# Substitutions in a minibinder against a Kiloniella Hpt domain-containing protein

The target was an Hpt domain-containing protein from Kiloniella.

Target sequence: MTNIPDETGMPIGSEEEYELMKSQIGDEVIVELIGMAPDTINTQIDKIKEGLSSGDSDLIYQAAHTIKGSASSMFALRLAENAKIMESHSKDLSAAGDYLPTLIQTTEETITWWNNKLSS

Starting minibinder: SLEELVRIHEGLIDAHNIMAQTRLDLLRQAGASKKEVKKGQDKYAKLGEKLEKSYQKAKDPLAAEEAAS

The two are predicted to dock like this:
């Protein structure tokens, strides 16, 4: 476990919201939705890397915005807050580049959290 | 917490739309055939329908409870 400060104060995900929705839509539907989330988030991370490499602030903004909305709706509270921070840095390539390792670390932890729901 | 349940459904529907759009874009970027893209479109449409049915069920009880209040 890394010693990265939790600037957001958010847990990785909302167990309460996850369990509520699992009970409402059923295991099969929630499993399919969660299965889509990692590929979607990793794709947006790749777009942020692309934006940093090419100097494309709008690409960084749009990708971070997508992560924020998707993570929030898929119960990933910390990733949603990290993505909001990246979104706010989108016009400052140095700040966005400095924040990318934090965003990637939370993404990896979030995907692990999601995958644990699938194996339960 | 019926109001919370309705809001969570709305978020999931929005997320599903974003994730489906992203996945189809990935398929096209990878050179997927028209048949593969269509199969993906149909799969995500069916998933979206399941979410919408659940959403309508959640909204109906909430609307009835609010009217009774």
């Amino acid at each position: 476990m890394t010693n990265i400060p939790d600037e957001t104060g958010m847990p990785i995900g909302s167990e309460e919201e996850y369990e509520l929705m699992k009970s409402q839509i059923g295991d099969e539907v929630i499993v399919e939705l969660i299965g889509m989330a990692p590929d979607t988030i990793n794709t947006q991370i790749d777009k942020i890397k692309e934006g940093l490499s090419s100097g494309d602030s709008d690409l960084i903004y749009q990708a971070a915005h997508t992560i924020k909305g998707s993570a929030s709706s898929m119960f990933a509270l910390r990733l949603a807050e990290n993505a909001k921070i990246m979104e706010s840095h989108s016009k400052d390539l140095s700040a966005a580049g400095d924040y990318l390792p934090t965003l990637i670390q939370t993404t990896e932890e979030t995907i692990t959290w999601w995958n644990n729901k699938l194996s339960s | 917490s019926l109001e919370e349940l309705v809001r969570i459904h709305e978020g999931l529907i929005d997320a599903h739309n974003i994730m489906a759009q992203t996945r189809l874009d990935l398929l096209r970027q990878a050179g997927a055939s028209k048949k593969e893209v269509k199969k993906g479109q149909d799969k995500y449409a069916k998933l979206g329908e399941k979410l919408e049915k659940s959403y309508q069920k959640a909204k109906d009880p909430l609307a009835a409870e609010e009217a009774a209040s």

All structures and binding outcomes here were computed, not measured.

## A15I/R23N

Applied to the starting binder, the first parent, A15I/R23N was predicted to be neutral for binding. The binder's Ile15 reached beyond target Met74 to Ser70 and Ser73. Asn23 gave up arginine's salt bridge to target Asp39 and traded a backbone hydrogen bond with Gly35 for one with Met36. Gains and losses may have cancelled, and the parent stayed.

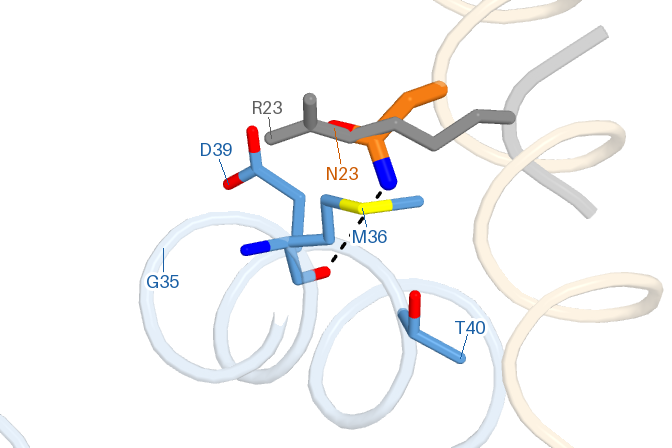
R23N near target Gly35, Met36 and Asp39, with the old side chain gray, the new one orange and target residues blue. Dashes in these pictures mark polar contacts in a single prediction; the text goes by what most predictions agree on, which may be fewer bonds.

## M19E/L51M

Predicted engagement of the target waned with M19E/L51M. The binder's Met19 had nestled among target Leu33, Met36, Ala37, Thr40 and Met74. Glutamate hydrogen-bonded to the Ala37 backbone but lost Leu33, Thr40 and Met74. Since the binder's Met51 kept leucine's partners, a charge in that greasy patch was the likelier problem.

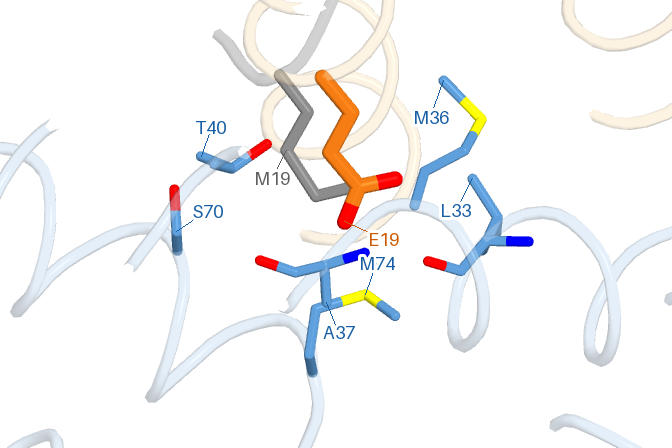
M19E among target Leu33, Met36, Ala37, Thr40 and Met74.

## I8V/H9I/M19T

I8V/H9I/M19T was a large predicted regression from the parent. No reliable binding pose emerged, so the new contacts were unknown. The binder's Ile8 and His9 had both touched target Met21, and threonine was probably too short to fill in for Met19, but no single substitution could be blamed.

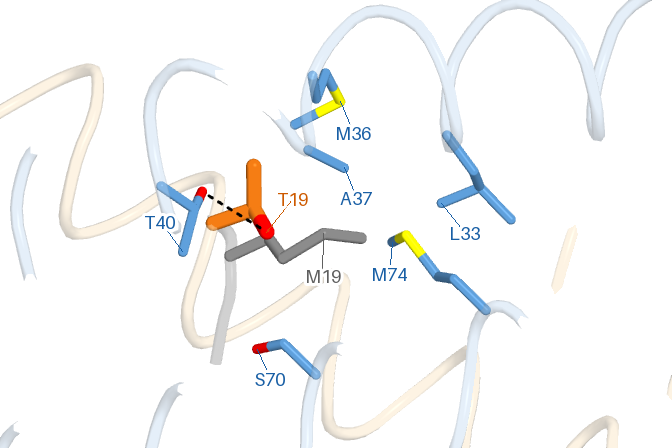
M19T beside target Leu33, Met36 and Met74.

## R23K/L47H/L51W

With R23K/L47H/L51W, predicted recognition of the target was far poorer than the parent's. Lys23 kept the salt bridge to target Asp39 but lost Gly35 and Met36. On the binder's second helix, His47 lost target Val29 and Leu33, while Trp51 added Ile25. A polar ring beside a bulky one may have fitted this hydrophobic surface badly.

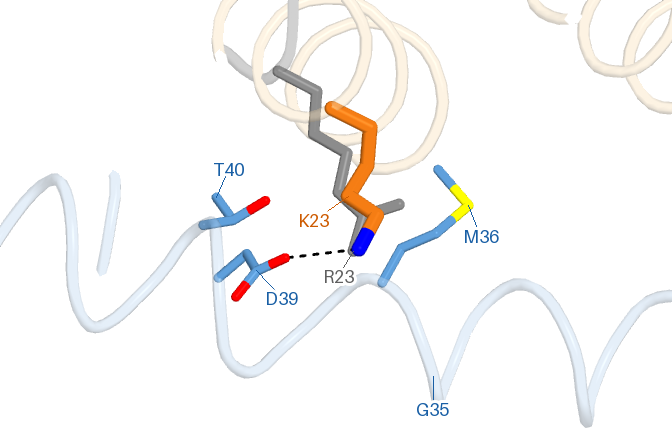
R23K beside target Gly35, Met36 and Asp39.

## H16F/R23I

The H16F/R23I variant looked like a better binder in the predictions and became the parent. The binder's Phe16 kept histidine's contact with target Leu33 and added Met36. Ile23 touched only target Met36, giving up arginine's polar bonds. A nonpolar ring between leucine and methionine plausibly helped, though the two substitutions were not separated.

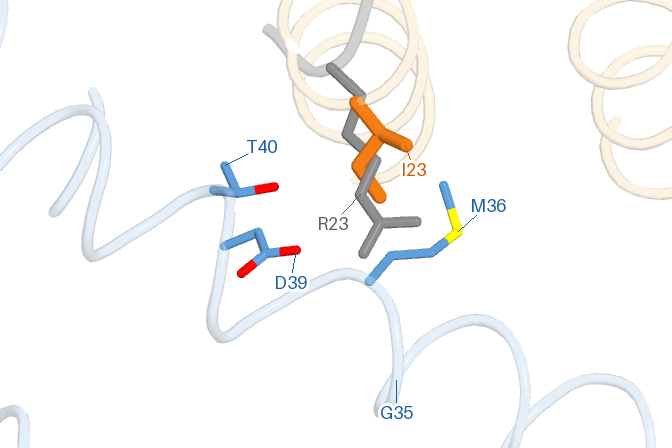
R23I beside target Gly35, Met36 and Asp39.

## H9D/L12F/A15L

The computed effect of H9D/L12F/A15L was strongly detrimental. The binder's Asp9 lost histidine's contacts with target Met21 and Gln24. Phe12 spread from target Leu33 to Met21, Ser73 and Met74, with Leu15 also pressing on the latter pair. Contacts shifted near the binder's N-terminus, suggesting that the added bulk displaced the first helix.

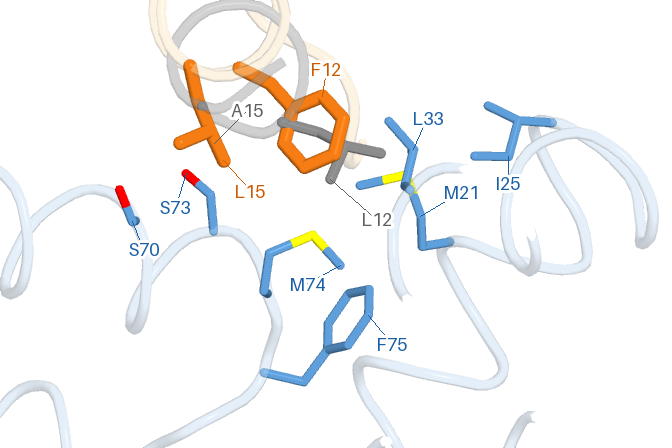
L12F and A15L near target Met21, Leu33, Ser73 and Met74.

## L12F/L47A/L51K

L12F/L47A/L51K was predicted to be very detrimental to binding, and no dependable pose was found. The original leucines had together covered target Ile25, Val29, Glu32 and Leu33. Enlarging one, trimming another and charging the third probably disrupted that mostly nonpolar fit.

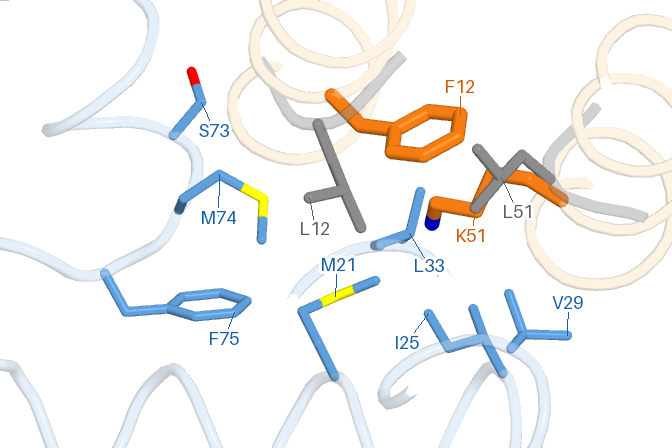
L12F and L51K laid onto the parent's pose, near target Ile25, Val29 and Leu33.

## I8R/I23R/K35E

Modelled engagement intensified with I8R/I23R/K35E, which became the parent. The binder's Arg8 kept isoleucine's packing on target Glu17 and Met21 and added a salt bridge to Glu17. Restored Arg23 regained target Asp39 and the Gly35 backbone, while the binder's Glu35 made no lasting contact. Better charge matching with this acidic target was a plausible reason.

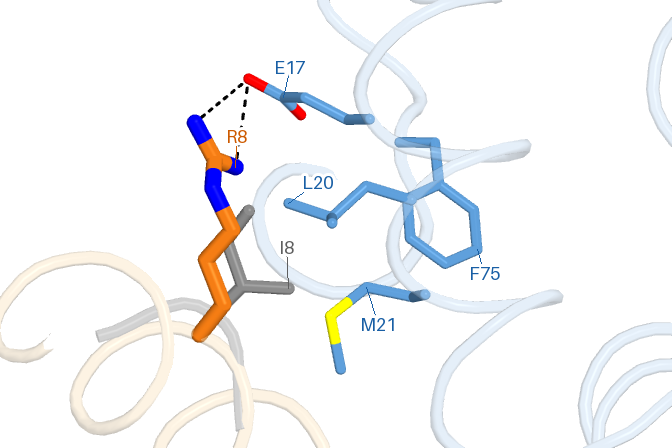
I8R beside target Glu17 and Met21.

## L5H/G11Q

L5H/G11Q was a predicted step back from the parent. The binder's His5 held target Leu20 but lost leucine's contact with Gln24, and Arg8 lost its packing on target Glu17 and Met21. Gln11 preserved glycine's backbone hydrogen bond to target Ser73, so looser packing near the binder's N-terminus may have been responsible.

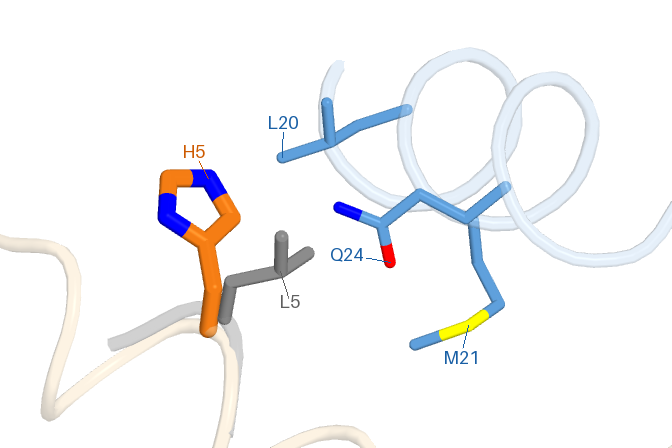
L5H beside target Leu20, Met21 and Gln24.

## L47I/S54A/P61A

In L47I/S54A/P61A, predicted recognition improved, and all three substitutions were carried forward. The binder's Ile47 kept target Glu32 but lost Val29. Ala54 traded serine's hydrogen bond to the target Gln24 backbone for packing on Ile25, and the binder's His9 gained a hydrogen bond to Gln24. Ala61 made no steady contact, though replacing proline could have steadied the helix.

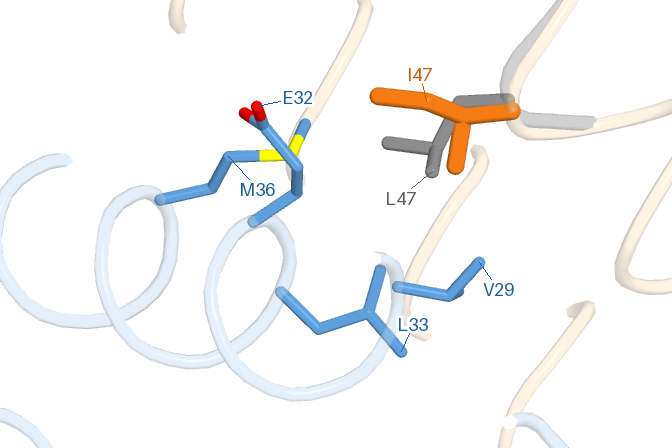
L47I beside target Val29, Glu32 and Leu33.

## I18Q/T22L

The I18Q/T22L variant looked like a worse binder in the model. Ile18 had rested on target Thr66, which glutamine only grazed. The binder's Leu22 kept threonine's partners, target Thr40 and Thr43, but Met19 lost target Met74, and Arg23 and Leu26 stopped packing on Asp39. The helix may have sat less snugly.

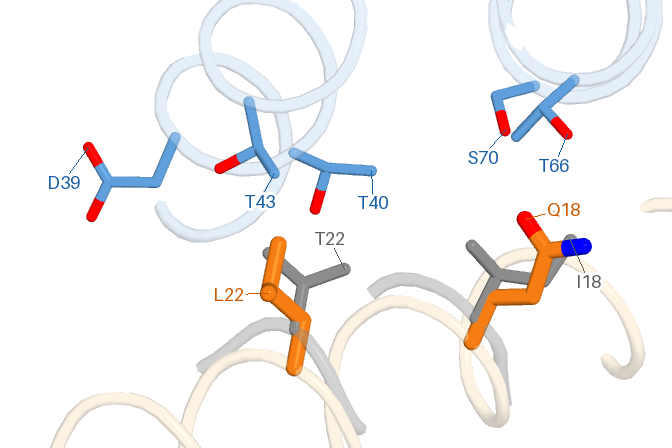
I18Q and T22L near target Thr40, Thr43, Thr66 and Ser70.

## L5Y/R8Y/K50I

The predicted effect of L5Y/R8Y/K50I was unfavorable. The binder's Tyr5 gained a hydrogen bond to target Gln24 while His9 lost its own. Tyr8 left the target's Glu17 for Ser73 and Phe75, and Ile50 touched Val29 as lysine had. The new aromatic contacts apparently did not repay what they displaced.

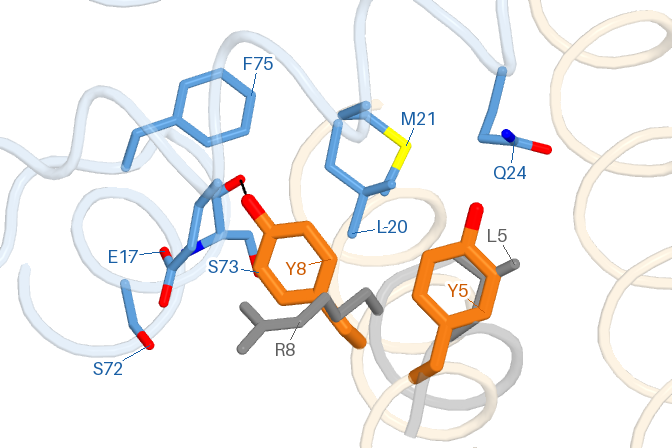
L5Y and R8Y near target Glu17, Gln24, Ser73 and Phe75.

## R8L/I18V

R8L/I18V was predicted to be roughly neutral, so the parent stayed. The binder's Leu8 kept target Met21 without the Glu17 salt bridge, and Val18 only brushed target Thr66. That salt bridge therefore seemed dispensable here.

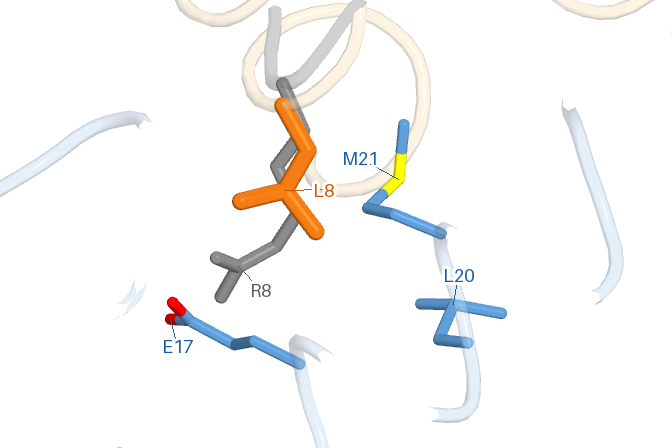
R8L beside target Glu17 and Met21.

## R8N/A15G/I18Q

Computed engagement waned with R8N/A15G/I18Q. The binder's Asn8 touched target Phe75 instead of Glu17 and Met21. Gln18 hydrogen-bonded to target Ser70, but the binder lost its hydrogen bonds to Gln24 and Ser73. Gly15 hardly touched the target and, being a poor helix former, may have loosened the first helix.

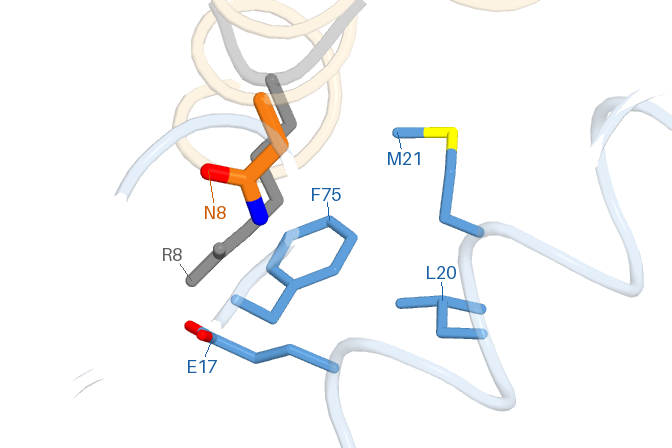
R8N near target Glu17, Met21 and Phe75.

## G40A/K53E

G40A/K53E brought no clear predicted change from the parent and was not kept. Neither binder position touched the target steadily before or after, which probably explained the indifference.

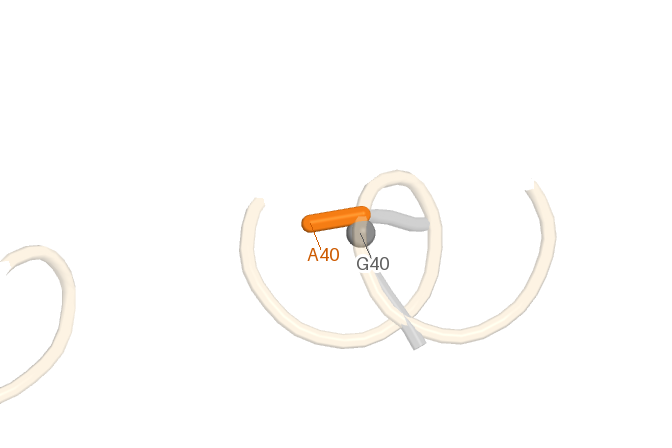
G40A, with no target residue close enough to be drawn.

## F16I/K50R

With F16I/K50R, predicted recognition was poorer than the parent's. The binder's Ile16 kept target Leu33 but no longer reached Met36. Arg50 stayed on target Val29 and added a salt bridge to Glu28, which apparently could not make up for losing the aromatic ring.

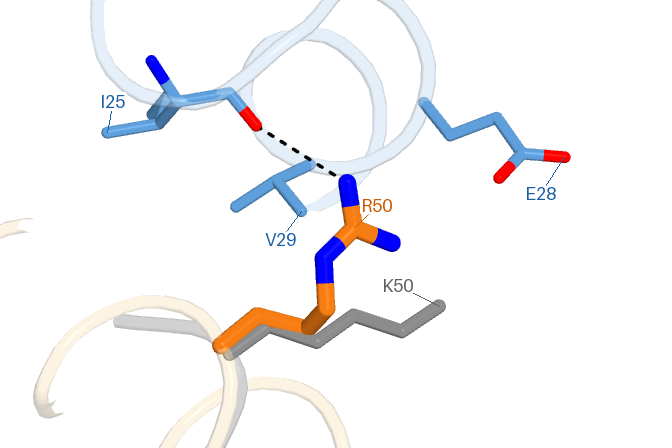
K50R beside target Glu28 and Val29.

## H9F/R23G

In the predictions, H9F/R23G looked neither better nor worse than the parent, which stayed. The binder's Phe9 lost the hydrogen bond to target Gln24 but extended its packing to Ile25. Gly23 lost all of arginine's contacts. Either the ring compensated or those contacts contributed little.

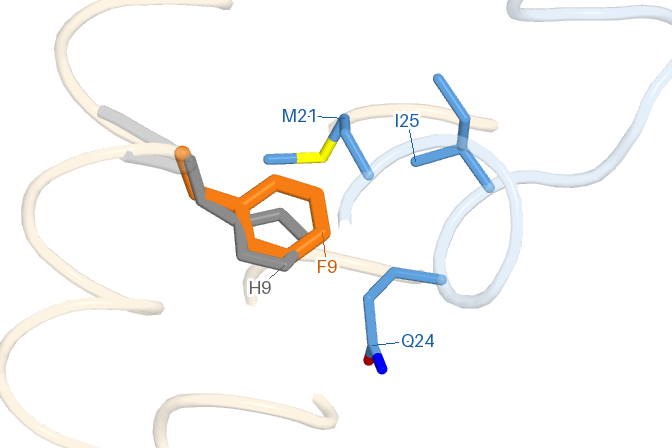
H9F beside target Met21, Gln24 and Ile25.

## A15T/L51F

The computed effect of A15T/L51F was detrimental. The binder's Thr15 gained a hydrogen bond to target Ser73, and Phe51 kept leucine's partners, target Ile25, Val29 and Leu33. Met19 lost target Met74, perhaps through crowding, but otherwise the contacts did not explain the decline.

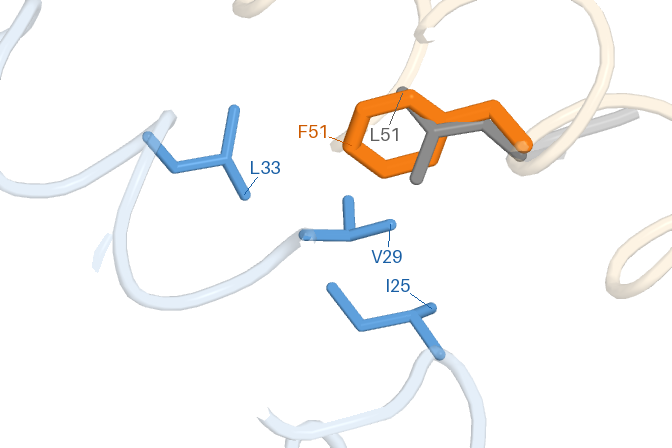
L51F beside target Ile25, Val29 and Leu33.

## R23A/K50R

R23A/K50R was predicted to be about neutral for binding and was not kept. The binder's Ala23 lost steady contact with the target, while Arg50 again bridged to target Glu28. One salt bridge may have replaced another, or neither mattered much. This tolerance of Arg50 also pointed toward F16I as the cause of the earlier F16I/K50R decline.

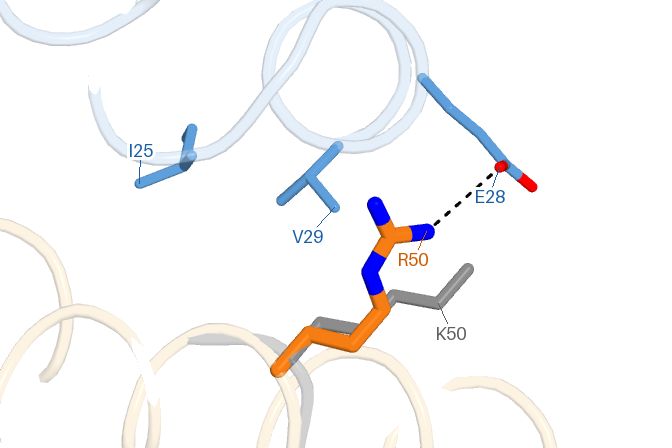
K50R near target Ile25, Glu28 and Val29.

## The resulting design

The best design overall came from the L47I/S54A/P61A step and carried I8R/H16F/K35E/L47I/S54A/P61A relative to the start. It was predicted to bind far better than the starting binder, with a confidently modelled interface.

Final sequence: SLEELVRRHEGLIDAFNIMAQTRLDLLRQAGASKEEVKKGQDKYAKIGEKLEKAYQKAKDALAAEEAAS

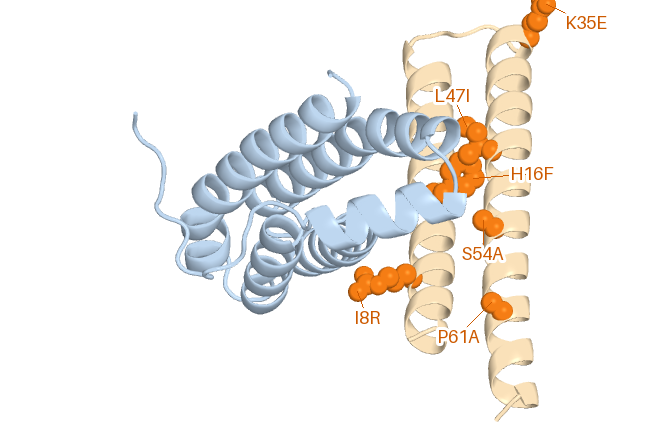
The final complex, with the target pale blue, the binder pale orange and the side chains that differ from the start as orange spheres.

## What this target wants from a binder

The predictions favored well-fitted hydrophobic packing on the target's Ile25, Val29, Leu33, Met36 and Met74. On the binder, that meant a long, flexible methionine at 19, phenylalanine at 16 and leucines at 12 and 51. Every design that replaced Leu12, Phe16, Met19 or Leu51 fared worse, although always alongside other substitutions.

Toward the edges, the predictions favored Leu5 against target Leu20 and Gln24, and arginine or an aliphatic residue at binder position 8 against target Met21. They also favored a ring at 9, isoleucine or valine at 18, an aliphatic residue at 47 and alanine at 54. Alanine suited binder position 15, where isoleucine was tolerated too.

Salt bridges to target Glu17, Glu28 and Asp39 appeared optional, and binder position 23 accepted very different residues. The predictions argued against charges in the hydrophobic center, larger rings at binder positions 12 and 51, and giving up nonpolar packing for an extra hydrogen bond.